The site on the Surface-adhesin protein E-like domain-containing protein from Thermodesulfobium poses a mixed chemical problem. Its strands expose aromatic and aliphatic side chains, while many of the residues around them are acidic. A binder has to cover the nonpolar surface without stripping water from carboxylates and leaving them unpaired.

Target sequence: MEDRWFLGVATEDEDYFIDTRSIQEENGFLEVIIKEVLKTESAKNRELEFIESKINKKVNLDHSLWKWRFNPKNMTYTILSIGYFDSDGKLLLNLKSDESDLHWEEIEPETAAENIFEAVKDVMQNKPERGL

Starting binder, a nanobody (VHH): QVQLVESGGGLVQAGGSLRLSCAASGFTISVWRMEWYRQAPGKEREGVAVLTAFGHGTRYADSVKGRFTISRDNAKNTVYLQMNSLKPEDTAVYYCNVQHPLRNVFGDNYWGQGTQVTVSA

Modelled complex:
Amino acid sequence: MEDRWFLGVATEDEDYFIDTRSIQEENGFLEVIIKEVLKTESAKNRELEFIESKINKKVNLDHSLWKWRFNPKNMTYTILSIGYFDSDGKLLLNLKSDESDLHWEEIEPETAAENIFEAVKDVMQNKPERGL
Amino acid sequence: QVQLVESGGGLVQAGGSLRLSCAASGFTISVWRMEWYRQAPGKEREGVAVLTAFGHGTRYADSVKGRFTISRDNAKNTVYLQMNSLKPEDTAVYYCNVQHPLRNVFGDNYWGQGTQVTVSA
């Protein structure tokens, strides 16, 4: 029985967990939800200042969920949305890209983005193809 | 509030080195795209170095490859530009820029005020 949240990348400052149940392949793209947890109080507090400036109220940040789209043909990625949550799972702020004007970044060697992409591919190799 | 403050510019002889700093506040820099730009007198602003979102991916203008290095210190929430083997052609005002990874969500593209670098022959 596989855990839903797989720790795909851990840095000194962040943990990135793959939502293994969210992985989808559509029209040549790979999509996945990645949970980010900031490890230091200073990083949390800085991000909290950003969130509070957008919603005009005081909240507490536990984690964020980032929807990633990978293009394996040219080794790029884009971020489609971010949800910020408190420890009770309450959505604090939800941000979405304009899909008509996406910005694509290259998946650079030895980066968190590359490690996430490789971890997603590893998870896919251990599952039946497209749910079979 | 998002703010960027550049420092470390100055006068240096050709062949010398400088390290520029871009101190960030109001956000955590590890996931944002960070860039250095420069503008010489009478010229358009040009990109110099990029630190990609979600990591340490770097890109450089051809004119600075091998001489300049962009880096990040997450504990200090600061981006650096190490400039080695400086040439008179590197003389410019240097700006840091930060962009949220969800481009066009905020319309937010933040700039510092710039720091002058002057390289004498």

All structures and outcomes here come from computation, and none from experiment. Residues are numbered sequentially along each chain, not by an antibody scheme. Substitutions are always in the binder, and each design is built on and compared with the best so far, called the reference.

In the starting model, the binder's CDR1 lies near target Glu14 and Ala43, CDR2 meets a cluster of aromatic rings, and CDR3 covers the surface around target Ile82 and Leu95.

## Design 1: His100→Leu/Val105→Leu

The CDR3 pair His100→Leu/Val105→Leu ranks worse than the starting nanobody. In the reference, His100 only grazes target Ile82, and Val105 is at the edge of target Leu95 and Lys96. Leucines could in principle add nonpolar contact here, but the variant has no reliably predicted pose, so neither substitution can be singled out as the cause.

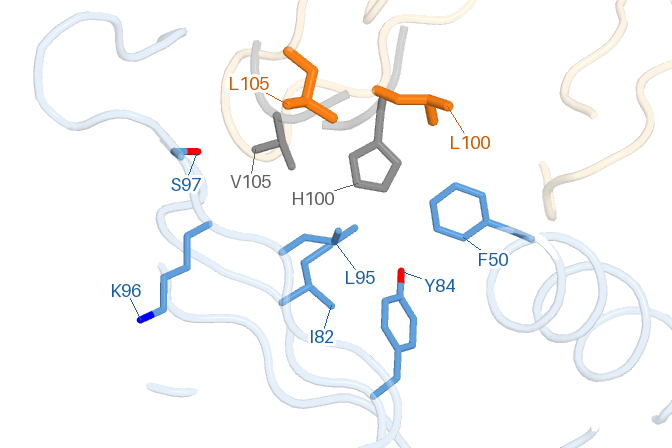
His100→Leu/Val105→Leu near target Ile82, Leu95 and Lys96, with old side chains in gray, new ones in orange and target residues in blue. In every panel, a dashed line is a polar contact in that particular model; only those that persist from model to model count as bonds in the text.

## Design 2: Leu102→Trp

With Leu102→Trp, the modelled interaction gets weaker. Leu102 of CDR3 nestles against the target strand from Ile79 to Ile82, and against target Leu95 and Ser97. The tryptophan variant cannot be placed with confidence. A plausible inference is that the broad, rigid indole does not fit a space that accommodates leucine.

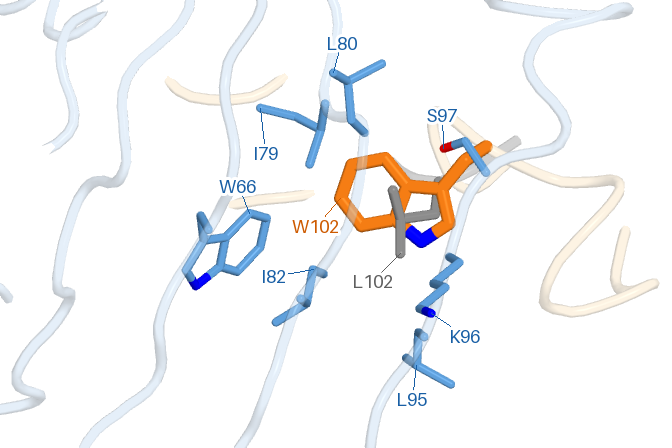
Leu102→Trp among target Ile79, Leu80, Ile82 and Leu95.

## Design 3: Pro101→Gly/Asn104→Leu

Pro101→Gly/Asn104→Leu is inferior by the score. Both CDR3 residues make only marginal contact in the reference, Pro101 with target Trp66 and Ile79, and Asn104 with target Asp101. The new contacts are uncertain. Glycine frees a backbone that proline restrains and may loosen the loop, although this pair cannot separate that effect from the leucine's.

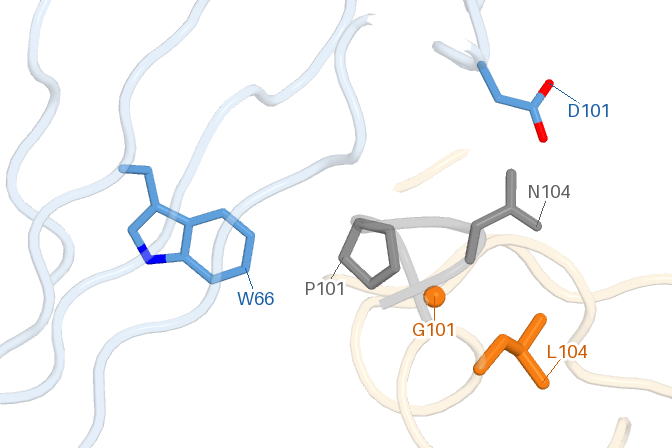
Pro101→Gly/Asn104→Leu laid onto the reference pose, with target Trp66 and Asp101.

## Design 4: Leu102→Phe

Leu102→Phe ranks worse. Leucine's packing between target Ile79, Ile82 and Leu95 gives way to no dependable arrangement. Phenylalanine is smaller than tryptophan and thoroughly nonpolar, so hydrophobicity alone seems insufficient at this position. Shape probably matters too, since a flat ring fills space differently from a branched chain.

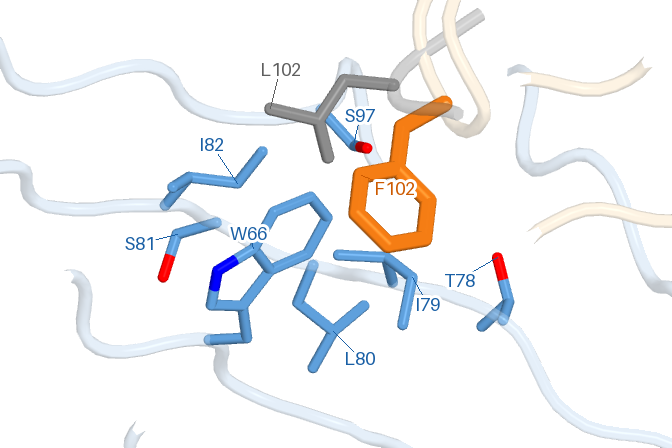
Leu102→Phe superimposed on the reference pose, beside target Ile79, Leu80, Ser81 and Ile82.

## Design 5: Val105→Leu/Phe106→Gly

Val105→Leu/Phe106→Gly leaves the ranking about unchanged. In CDR3, the longer Leu105 rests against target Leu95, which valine hardly reaches. Meanwhile, Gly106 loses the contacts that the phenylalanine ring makes with target Phe50 and Leu95. The gain may offset the loss, or both positions may contribute little. The pair is not carried forward.

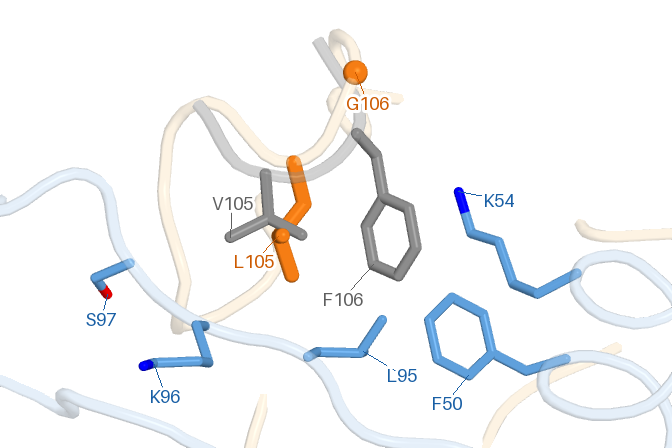
Val105→Leu/Phe106→Gly with target Phe50, Lys54 and Leu95.

## Design 6: Leu102→Phe/Phe106→Gln

The modelled interaction weakens with Leu102→Phe/Phe106→Gln. In the reference, both CDR3 side chains touch target Leu95, and Phe106 also meets target Phe50. The variant's position on the target is unresolved. Because Leu102→Phe is already unfavorable alone, this result says little about the polar glutamine at position 106.

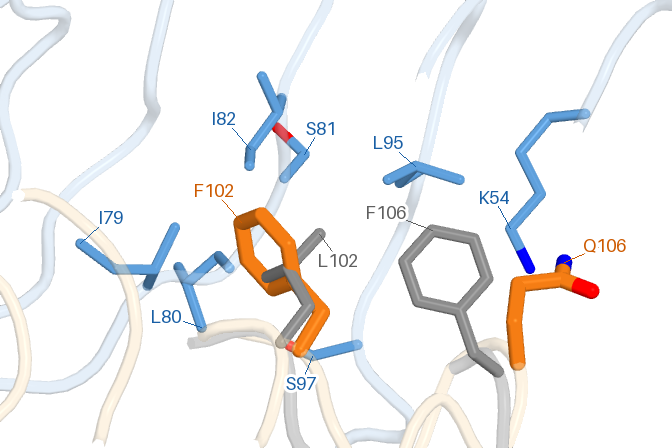
Leu102→Phe/Phe106→Gln near target Lys54, Ile82 and Leu95.

## Design 7: Gly26→Ser/Leu102→Val

Gly26→Ser/Leu102→Val ranks below the reference. Gly26 in CDR1 skims the target helix at Arg46, Glu49 and Phe50, whereas Leu102 is well seated on the target strands. No trustworthy pose emerges for the variant. Valine may be too short to fill leucine's place, which would fit the shape preference inferred from the aromatics, but the serine could also contribute.

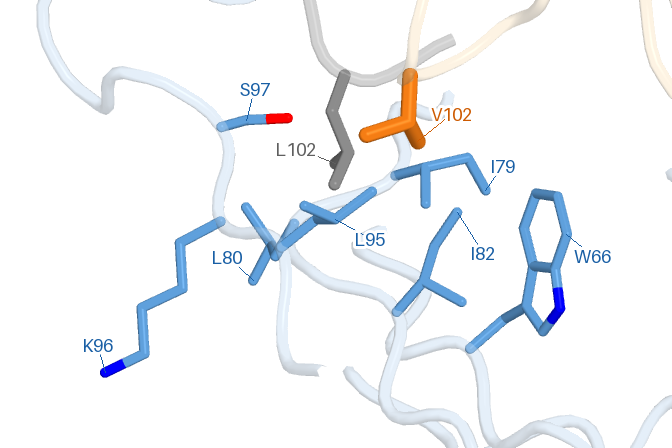
Leu102→Val with target Ile79, Leu80, Ile82 and Leu95.

## Design 8: Phe54→Asp/Gly55→Asn

By the score, the CDR2 pair Phe54→Asp/Gly55→Asn is inferior. Phe54 sits among target Tyr16, Trp66, Trp68, Tyr77 and Ile79, while Gly55 brushes target Thr111 and Ala112. With no reliable model of the new contacts, the explanation rests on general chemistry. Burying a carboxylate among these rings, near an acidic rim, is likely to be costly, and asparagine may also crowd the space around glycine.

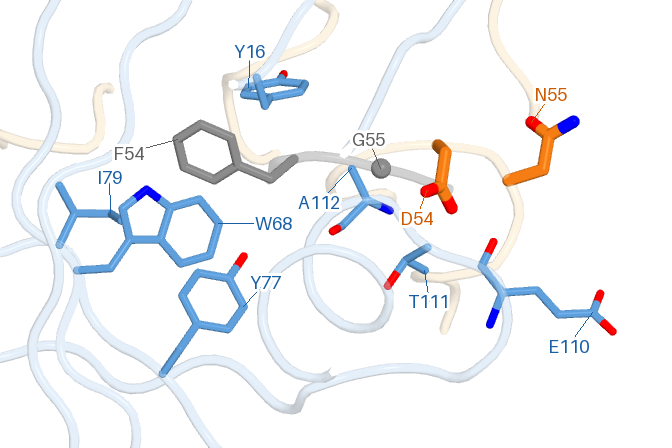
Phe54→Asp/Gly55→Asn laid onto the reference pose, with target Tyr16, Trp68, Tyr77 and Ala112.

## Design 9: Phe54→Tyr/Pro101→Ile

Phe54→Tyr/Pro101→Ile gives a weaker modelled interaction. Both original residues adjoin target Trp66 and Ile79, Phe54 closely and Pro101 faintly, and the variant lacks a well-defined pose. Tyrosine brings a hydroxyl that needs a partner in the aromatic cluster, while isoleucine removes proline's restraint on CDR3. Either could account for the decline.

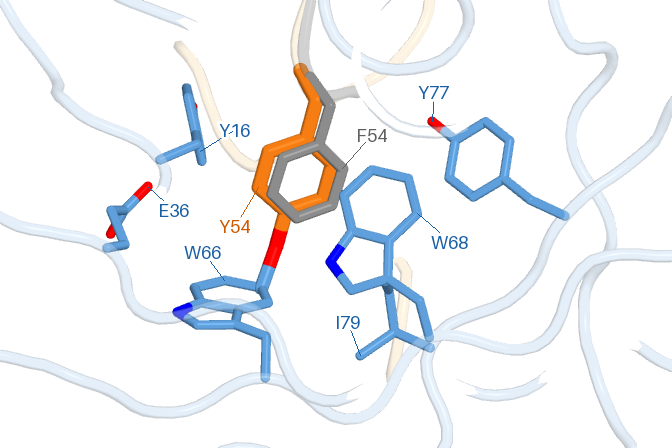
Phe54→Tyr among target Tyr16, Glu36, Trp66, Trp68 and Tyr77.

## Design 10: Asn104→Arg

Asn104→Arg ranks worse. This CDR3 asparagine lies just within reach of target Asp101, so one can imagine an arginine forming a salt bridge there. The prediction yields no secure pose to support that idea, and the contacts do not explain the loss. An opposite charge nearby is not enough to guarantee a gain.

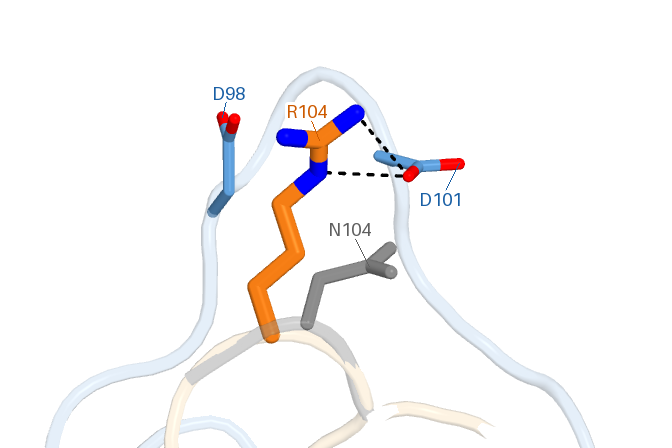
Asn104→Arg near target Asp98 and Asp101.

## Design 11: Pro101→Asn

With Pro101→Asn, the modelled interaction gets much weaker. Proline's glancing contacts with target Trp66 and Ile79 seem too slight to explain so large a loss, and the variant cannot be positioned reliably. The likelier role is conformational: the proline ring may hold CDR3 so that neighboring Leu102 meets the target. This would also fit designs 3 and 9. The starting nanobody remains the reference.

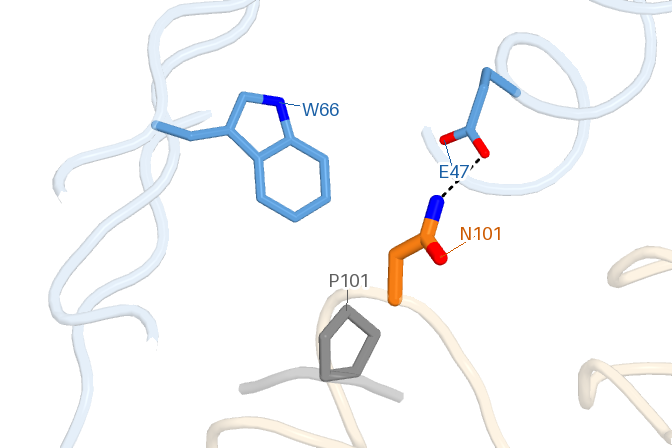
Pro101→Asn with target Glu47 and Trp66.

## Design 12: Thr28→Arg

Thr28→Arg ranks far better and becomes the reference. In CDR1, threonine touches target Ala43 and hydrogen-bonds to the target backbone at Ala43 and Glu47. Arginine instead forms salt bridges with target Glu14, Glu36 and Glu47, while lying against target Leu38 and Ala43. The gain probably comes from a long side chain that crosses nonpolar surface and delivers its positive charge into a cluster of carboxylates.

Elsewhere, the backbone of binder Gly26 gains a hydrogen bond to target Glu49. Binder Phe54 loses contact with target Ile79, as does framework Asn74 with target Asp13.

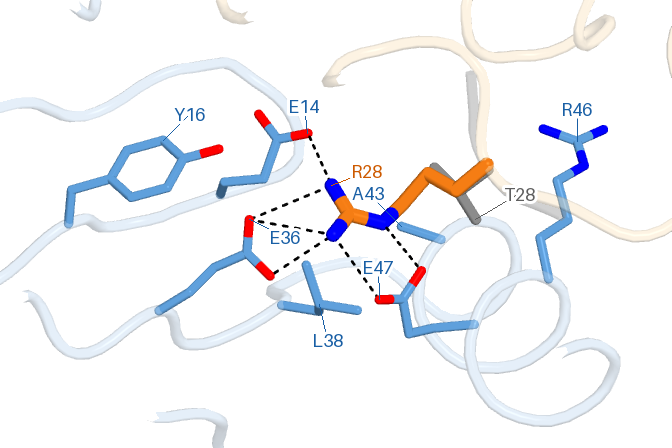
Thr28→Arg with target Glu14, Glu36, Leu38, Ala43 and Glu47.

## Design 13: Ser30→Thr/Val105→Pro

Ser30→Thr/Val105→Pro is superior by the score, and both substitutions join Arg28 in the reference. Thr30 in CDR1 keeps serine's hydrogen bond to target Glu14 and adds a methyl group. In CDR3, Val105 leans on target Leu95 in the previous reference, whereas Pro105 merely grazes target Lys96.

The added contacts are in CDR2. Binder Ala53 touches target Glu105 and hydrogen-bonds through its backbone to target Tyr77, and the backbones of binder Phe54 and target Ala113 form a hydrogen bond. Both new residues restrict local motion and may help the loops settle, but their own contacts do not explain the gain, and neither can be credited alone.

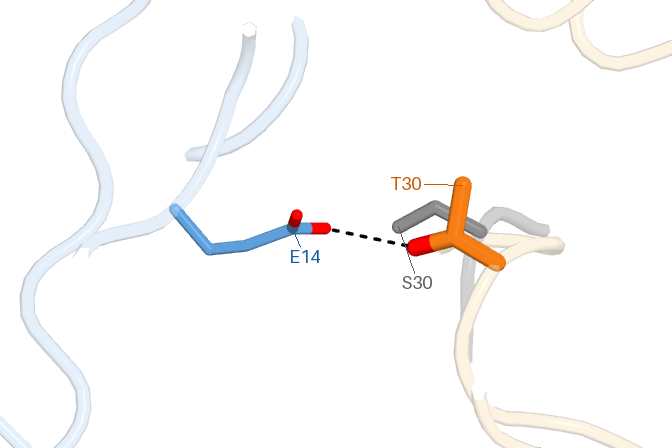
Ser30→Thr beside target Glu14.

## Design 14: Phe54→Leu/Pro101→Thr

Phe54→Leu/Pro101→Thr ranks far worse and is not kept. In the current reference, Phe54 lies in the aromatic cluster and makes backbone hydrogen bonds with target Ala112 and Ala113, and both it and Pro101 contact target Ile79. The variant has no convincing pose. The large loss resembles that of Pro101→Asn, which casts suspicion on removing the proline, though leucine may share responsibility.

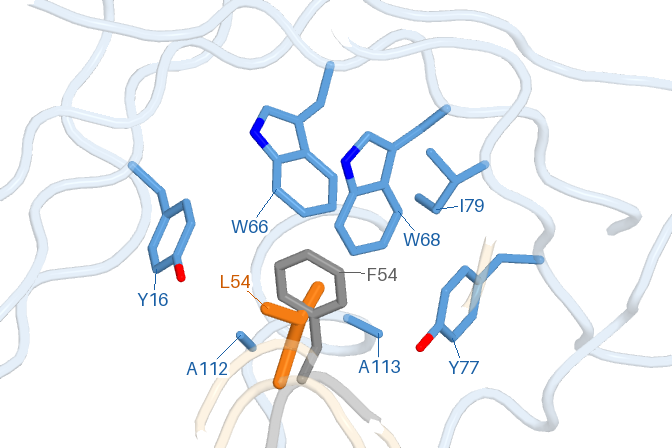
Phe54→Leu among target Tyr16, Trp66, Trp68, Tyr77 and Ala113.

## Design 15: Phe54→Pro/Asn104→Leu

With Phe54→Pro/Asn104→Leu, the modelled interaction gets stronger, and both substitutions are kept. Pro54 still sits against target Trp66, Trp68, Tyr77 and Ile79, but gives up contact with target Tyr16 and the backbone hydrogen bonds to target Ala112 and Ala113. The backbone of neighboring Gly55 gains hydrogen bonds to target Tyr77 and Ala112. Binder Thr52 shifts its packing from target Glu108 to Glu105, where binder Arg33 and Ala53 lose theirs.

In CDR3, Asn104 has no persistent contact in the previous reference, while Leu104 reaches target Leu95. That nonpolar contact and the rearranged CDR2 may both help, but their shares are unknown. Position 54 evidently need not be aromatic, and the tolerance of Leu104 here suggests that Pro101→Gly is the liability in design 3.

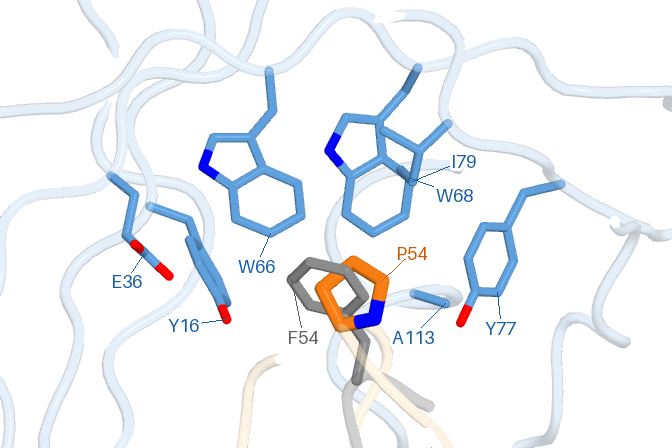
Phe54→Pro with target Trp66, Trp68, Tyr77 and Ile79.

## What the target asks of a binder

Design 15 is the best overall. It carries Thr28→Arg/Ser30→Thr/Phe54→Pro/Asn104→Leu/Val105→Pro, ranks far better than the start, and has a confidently predicted interface.

Final sequence: QVQLVESGGGLVQAGGSLRLSCAASGFRITVWRMEWYRQAPGKEREGVAVLTAPGHGTRYADSVKGRFTISRDNAKNTVYLQMNSLKPEDTAVYYCNVQHPLRLPFGDNYWGQGTQVTVSA

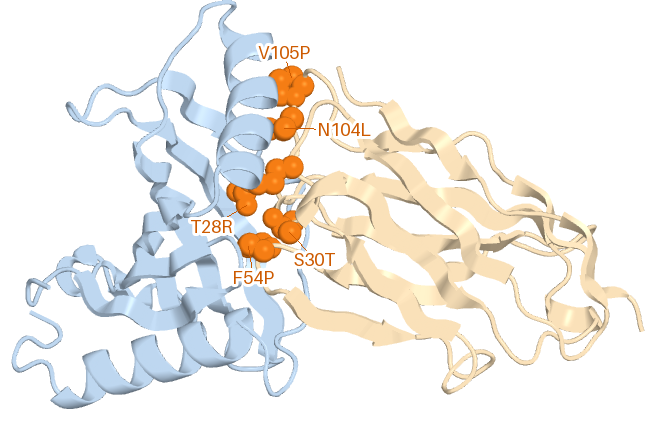
The whole final complex, with the target in pale blue, the binder in pale orange and the side chains that differ from the start as orange spheres.

In CDR1, the predictions favor arginine at position 28, where it reaches target Glu14, Glu36 and Glu47. This is the only gain traced to a single substitution. A small hydroxyl-bearing residue at binder position 30 also engages target Glu14, while binder Arg33 and Arg59, never varied here, pair with the acidic target loop holding Glu105 and Glu108.

On the nonpolar surface, the predictions favor leucine at binder position 102, with proline before it. The target's aromatic cluster accepts phenylalanine or proline at binder position 54, followed by a glycine whose backbone can hydrogen-bond to the target. Leu104 and Pro105 belong to the best CDR3, though each arrives with another substitution, and Phe106 appears dispensable when Leu105 is present.

The predictions argue most clearly against replacing binder Pro101, putting an aromatic ring at 102, or placing arginine at 104. Valine at 102 and aspartate, tyrosine or leucine at 54 occur only in pairs that rank worse, so the case against them is less certain. Overall, the models favor preserving the close nonpolar fit and adding positive charge where it can reach into clustered carboxylates.